Fitting a nanobody to a transposase surface of loops and strands

How do you hold on to a protein surface that mixes oily, polar and charged groups? Covering a nonpolar side chain releases water, which is favorable, but covering a polar one costs energy unless the binder supplies a new partner. That is the problem posed by our target, a transposase IS200-like domain-containing protein from Gammaproteobacteria. Every structure and outcome here is a computed prediction, presumably a reasonable guess, and none has been measured.

The target sequence: MVRYRRDYSPGASYFFTLILLDRQSNYLTKYINHLSNAFRTVRAKANFTTHAIVVLPDHIHCIWQLPFDDSEYSKRIRLIKTYFTQSLLKLNIPLKKNNRGNVNLWQNRFWEHRIRDDGDLQTHVDYIHYNPVKHGYVKSPIEWPYSTIHRFIKNGVIDDTWGASN

The starting nanobody: QVQLVESGGGLVQAGDSLRLSCAASGRTSRITIQGWFRQAPGKERERVASIFIVNLSTDYADSVKGRFTISRDNAKRTLYLQMNTLKPEDTAVYYCAAKFSSKPTYWGQGTQVTVSS

Residues are numbered sequentially along each chain, without an antibody numbering scheme, and CDR1, CDR2 and CDR3 are the nanobody's variable loops. At the outset, the model cannot place this nanobody on the target with confidence. The start is our running best, and each design is made from, and compared with, the running best of the moment.

1. We begin in CDR3 with S102V, and predicted affinity decreases. Valine replaces a small hydroxyl side chain with a branched, nonpolar one. Neither version has a trustworthy placement on the target, so no contact can explain the drop. We keep the start.

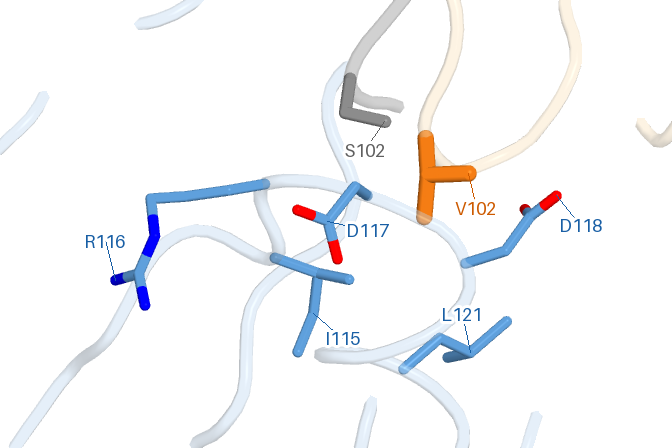
The S102V edit near target Ile115, Arg116, Asp117 and Asp118, with the old side chain gray, the new one orange and target residues blue. These views use one predicted model apiece and draw its polar contacts as dashes; the description keeps to bonds found in a majority of the models.

2. Next come I33V in CDR1, F52S in CDR2 and S101F in CDR3. The modelled interface deteriorates. The edits trim an aliphatic side chain, remove an aromatic ring from one loop and add one to another. The binding mode remains uncertain and we cannot apportion blame, so all three are dropped.

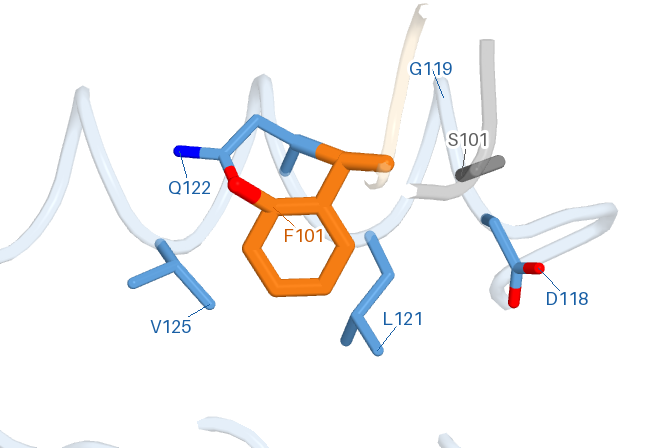
The S101F edit near target Asp118, Leu121, Gln122 and Val125, with the old binder laid onto the new pose.

3. With K99L, S101A and S102T together in CDR3, the nanobody is less likely to bind, by the model. The loop gives up a positive charge and becomes more hydrophobic, but there is still no reliable complex to interpret. The start remains the running best.

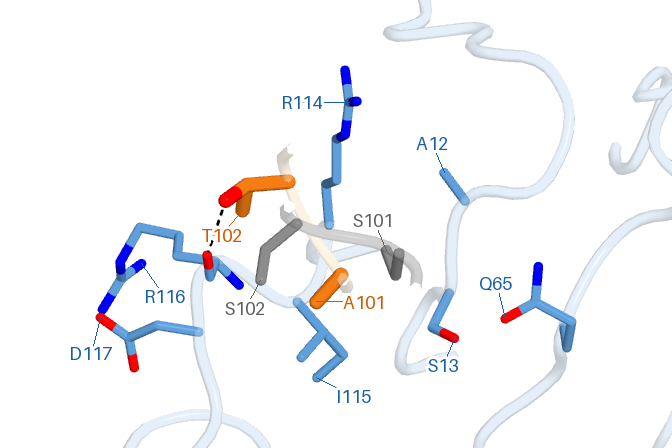
The S101A and S102T edits near target Ser13, Gln65 and Arg114 through Asp117.

4. Now pair L56G in CDR2 with S101A in CDR3. The modelled interface improves, and for the first time the model settles on a pose. The backbone of binder Ala101 hydrogen-bonds to Ser13, on a target strand, while binder Gly56 makes no consistent contact. Alanine may fit well against the strand, and glycine may let CDR2 bend more freely, but neither edit is tested alone. Both go into the new running best.

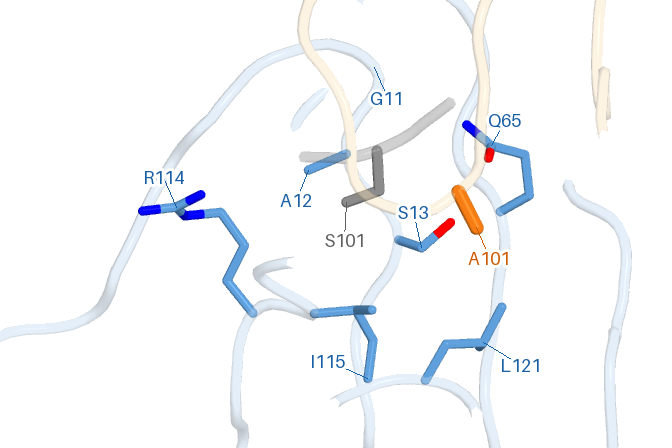
The S101A edit near target Gly11, Ala12, Ser13 and Gln65.

5. We try Q34M in CDR1 with T105L in CDR3, and predicted affinity decreases sharply. In the running best, binder Gln34 and Thr105 each just graze target Phe68. Nonpolar replacements look sensible beside an aromatic ring, yet the complex loses its defined arrangement. This pair alone cannot tell us which edit is responsible, and we keep neither.

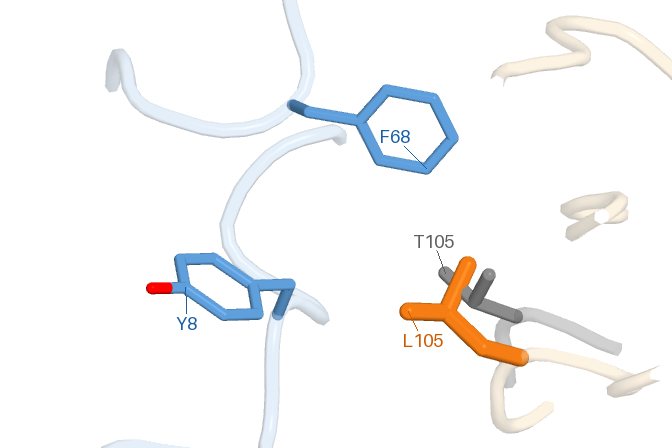
The T105L edit near target Tyr8 and Phe68.

6. T32S, in CDR1, leaves predicted affinity essentially unchanged. Like threonine, the serine hydrogen-bonds to target Gln65 and rests against it, which suggests that the hydroxyl matters more than the methyl group. Elsewhere, binder Arg30 gains contact with target Asp118, while binder Arg47 and Val54 lose their packing against target Asp69 and Thr49, respectively. The running best stays as it is.

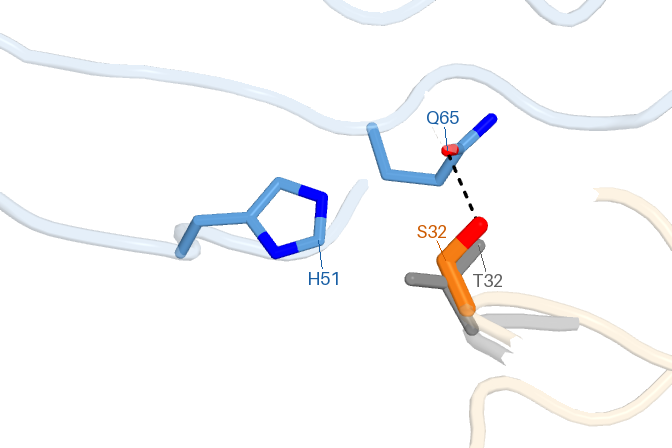
The T32S edit near target His51 and Gln65.

7. Combine T32S with T105L, and the design is far less likely to bind, by the model. Binder position 32 has been bonding to target Gln65 and position 105 brushing Phe68, but now no dependable pose remains. Since T32S alone is neutral, suspicion falls on the leucine. We discard the pair.

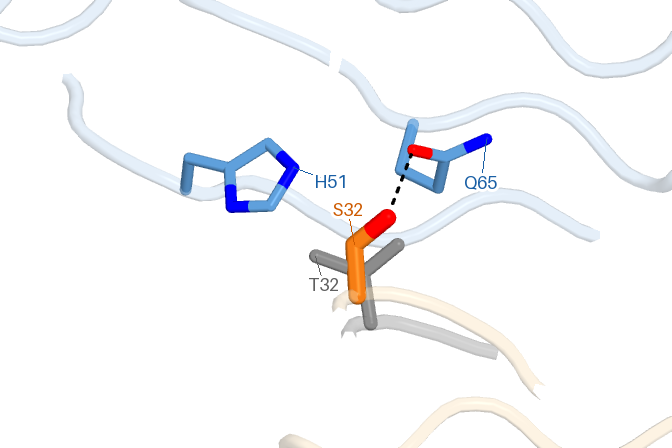
The T32S edit near target His51 and Gln65.

8. We return to S102V, now on the running best from design 4, and the modelled interface deteriorates. Binder Ser102 lies against target Ile115 and Asp117, and hydrogen-bonds to both the backbone and the side chain of Asp118. Valine has no hydroxyl to offer, which plausibly explains why the placement becomes uncertain in this setting. Serine stays.

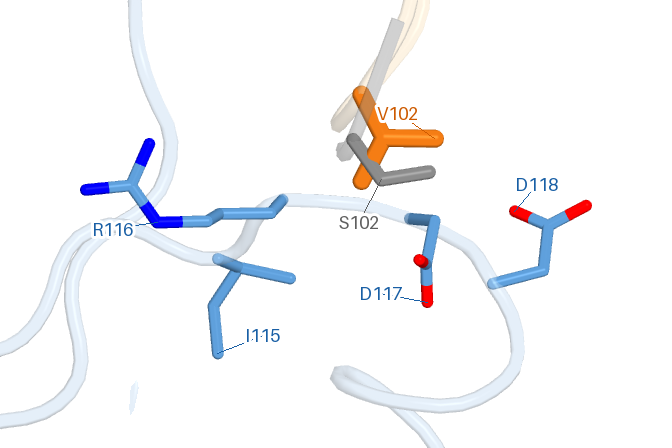
The S102V edit near target Ile115, Arg116, Asp117 and Asp118.

9. With S57N in CDR2, predicted affinity decreases. Binder Ser57 hydrogen-bonds to target Asn47, and with asparagine the model no longer commits to a pose. An amide can make hydrogen bonds too, so the trouble may be its greater bulk or different geometry. The edit is not kept.

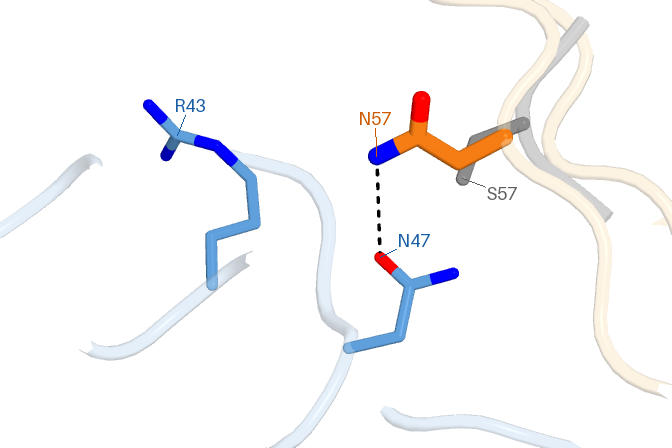
The S57N edit near target Arg43 and Asn47.

10. Here is T105L on its own, and the modelled interface deteriorates badly. The threonine's light touch on target Phe68 gives way to an unresolved complex. Leucine is therefore enough to account for the large losses in designs 5 and 7, although so slight a contact does not tell us why. We retain the running best.

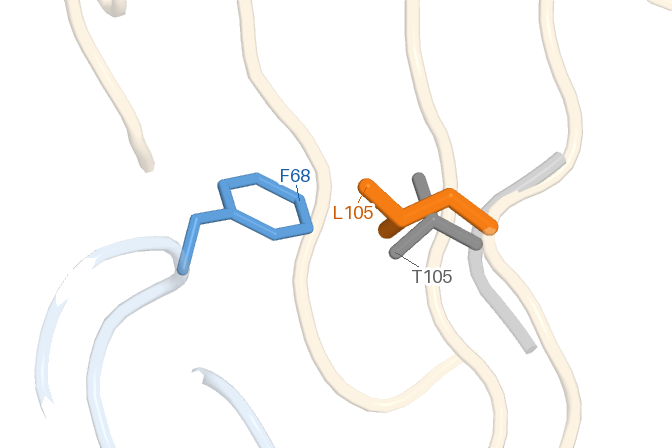
The T105L edit near target Phe68.

11. Q34M on its own makes the nanobody about as likely to bind as before, by the model. Methionine skims target Phe68 just as glutamine does. Binder Arg30 picks up contact with target Asp118, but binder Arg47, Phe52 and Ser102 lose packing against target Asp69, Asn47 and Asp117, respectively. With no net gain, we do not carry it forward.

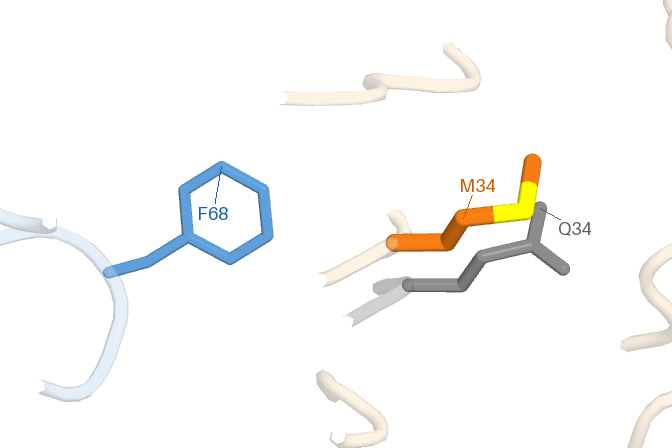
The Q34M edit near target Phe68.

12. Take S102V together with its CDR3 neighbor K103G, and predicted affinity increases. The binder gives up the hydrogen bonds of Ser102 and the salt bridge of Lys103, all to target Asp118. In exchange, Val102 lies along the target stretch from Ile115 to Asp118, while Gly103 has no lasting contact. The backbone of binder Phe100 gains a hydrogen bond to target Gln65, and binder Thr32 stops packing against that residue.

Compare design 8, where valine alone is a setback. Glycine may give the loop the freedom to seat the valine, though we never see K103G by itself. This pair becomes part of the running best.

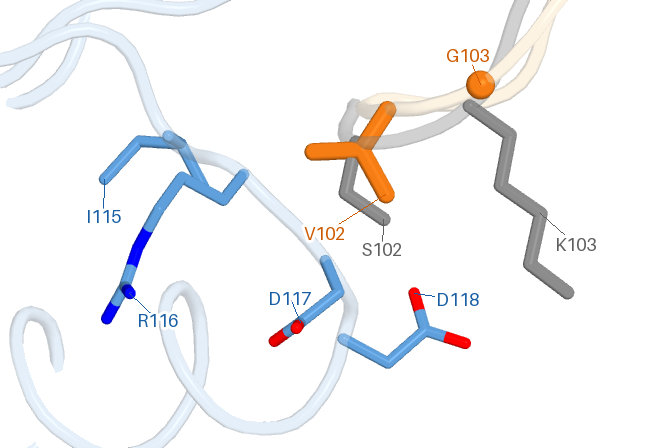
The S102V and K103G edits near target Ile115, Arg116, Asp117 and Asp118.

13. We apply Q34M to this new background, and the modelled interface improves. Binder position 34 still only brushes target Phe68, before and after, so the contacts do not explain the gain. An edit that is neutral in design 11 helps once CDR3 has changed, and Met34 is carried forward.

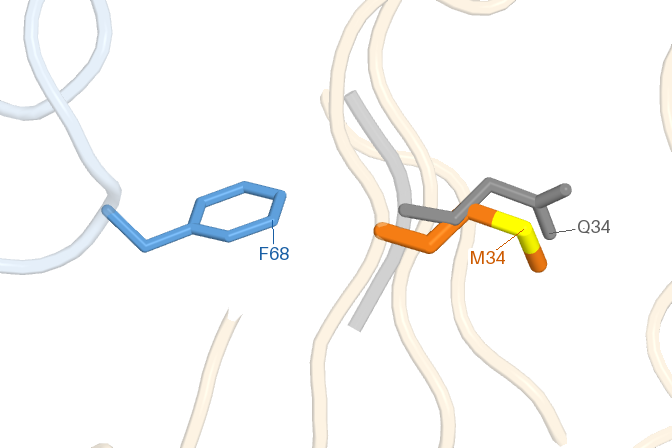
The Q34M edit near target Phe68.

14. V54T, in CDR2, makes the nanobody more likely to bind, by the model. Valine packs against Thr49 on a target strand, whereas threonine hydrogen-bonds to it. The two side chains have nearly the same shape, so the likely benefit is a polar partner for a polar target residue with little change in fit. Thr54 joins the running best.

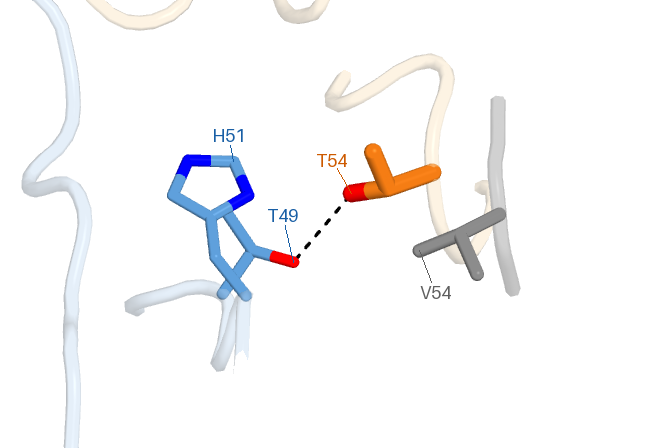
The V54T edit near target Thr49 and His51.

15. Now we make T32S, S57G and T105L, one in each loop, and predicted affinity increases. Binder Ser32 keeps the hydrogen bond to target Gln65 but loses the threonine's packing on His51. Binder Gly57 bonds to target Asn47 through its backbone, so that contact needs no side chain. Where Thr105 only grazes target Phe68, Leu105 nestles against both Phe68 and Pro10. Binder Arg47 also reaches target Phe68, and binder Asn55 gains a hydrogen bond to the backbone of target Phe48.

The leucine that is so costly earlier is now accommodated, perhaps because other edits have adjusted how the loops sit. We cannot credit any one of the three, and all are kept.

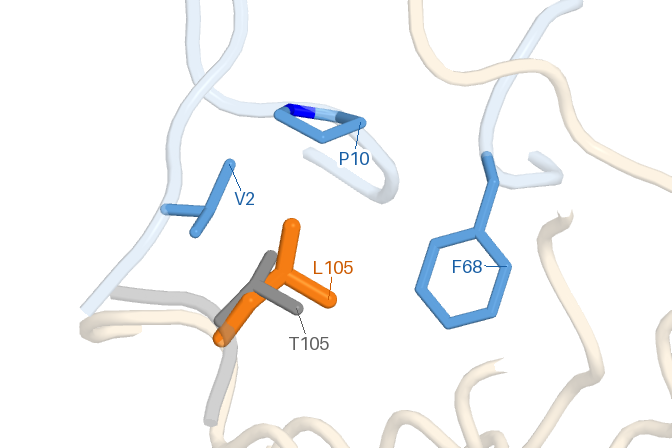
The T105L edit near target Val2, Pro10 and Phe68.

Design 15 is the overall best, with a confidently modelled interface and a far better predicted prospect of binding than the start. It carries T32S, Q34M, V54T, L56G, S57G, S101A, S102V, K103G and T105L.

Its sequence: QVQLVESGGGLVQAGDSLRLSCAASGRTSRISIMGWFRQAPGKERERVASIFITNGGTDYADSVKGRFTISRDNAKRTLYLQMNTLKPEDTAVYYCAAKFAVGPLYWGQGTQVTVSS

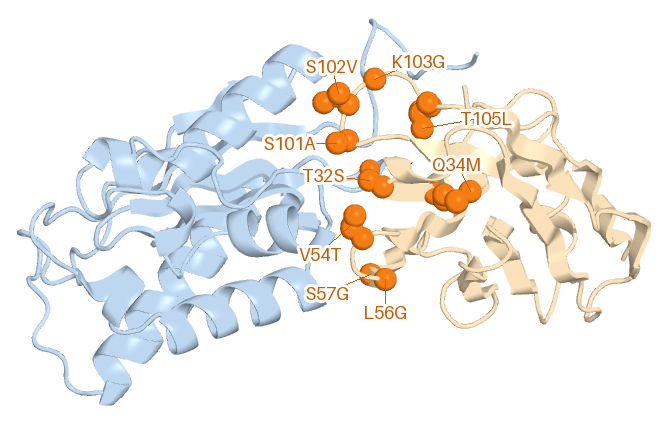
The whole final complex, with the target pale blue, the binder pale orange and the side chains that differ from the start as orange spheres.

So what does this target want? The predictions favor a largely nonpolar cradle for target Phe68, formed by binder Ile33, framework Phe37 and Leu105, with help from Arg47, Ser50 and Lys99. The aromatic ring of binder Phe52 spreads across target Asn47 to Thr49 and Gln65 to Pro67, while binder Val102 covers target Ile115, Asp117 and Asp118.

Around that packing, they favor compact polar partners: a hydroxyl at binder position 32 for target Gln65, another at 54 for target Thr49, and binder Asn55 and Asp59 for the target's Phe48 backbone and Asn47. The binder's own backbone bonds at 57, 100 and 101, with small residues at 57 and 101. Positive charges meet the acids, binder Arg30 pairing with target Asp118 and binder Arg47 with target Asp69, although many of these contacts are never tested by a separate edit.

The predictions argue against asparagine at binder position 57, against valine at 102 without glycine at 103, and against leucine at 105 before the surrounding loops have changed. At this site, a nonpolar side chain appears to pay off only when the rest of the binder lets it sit properly.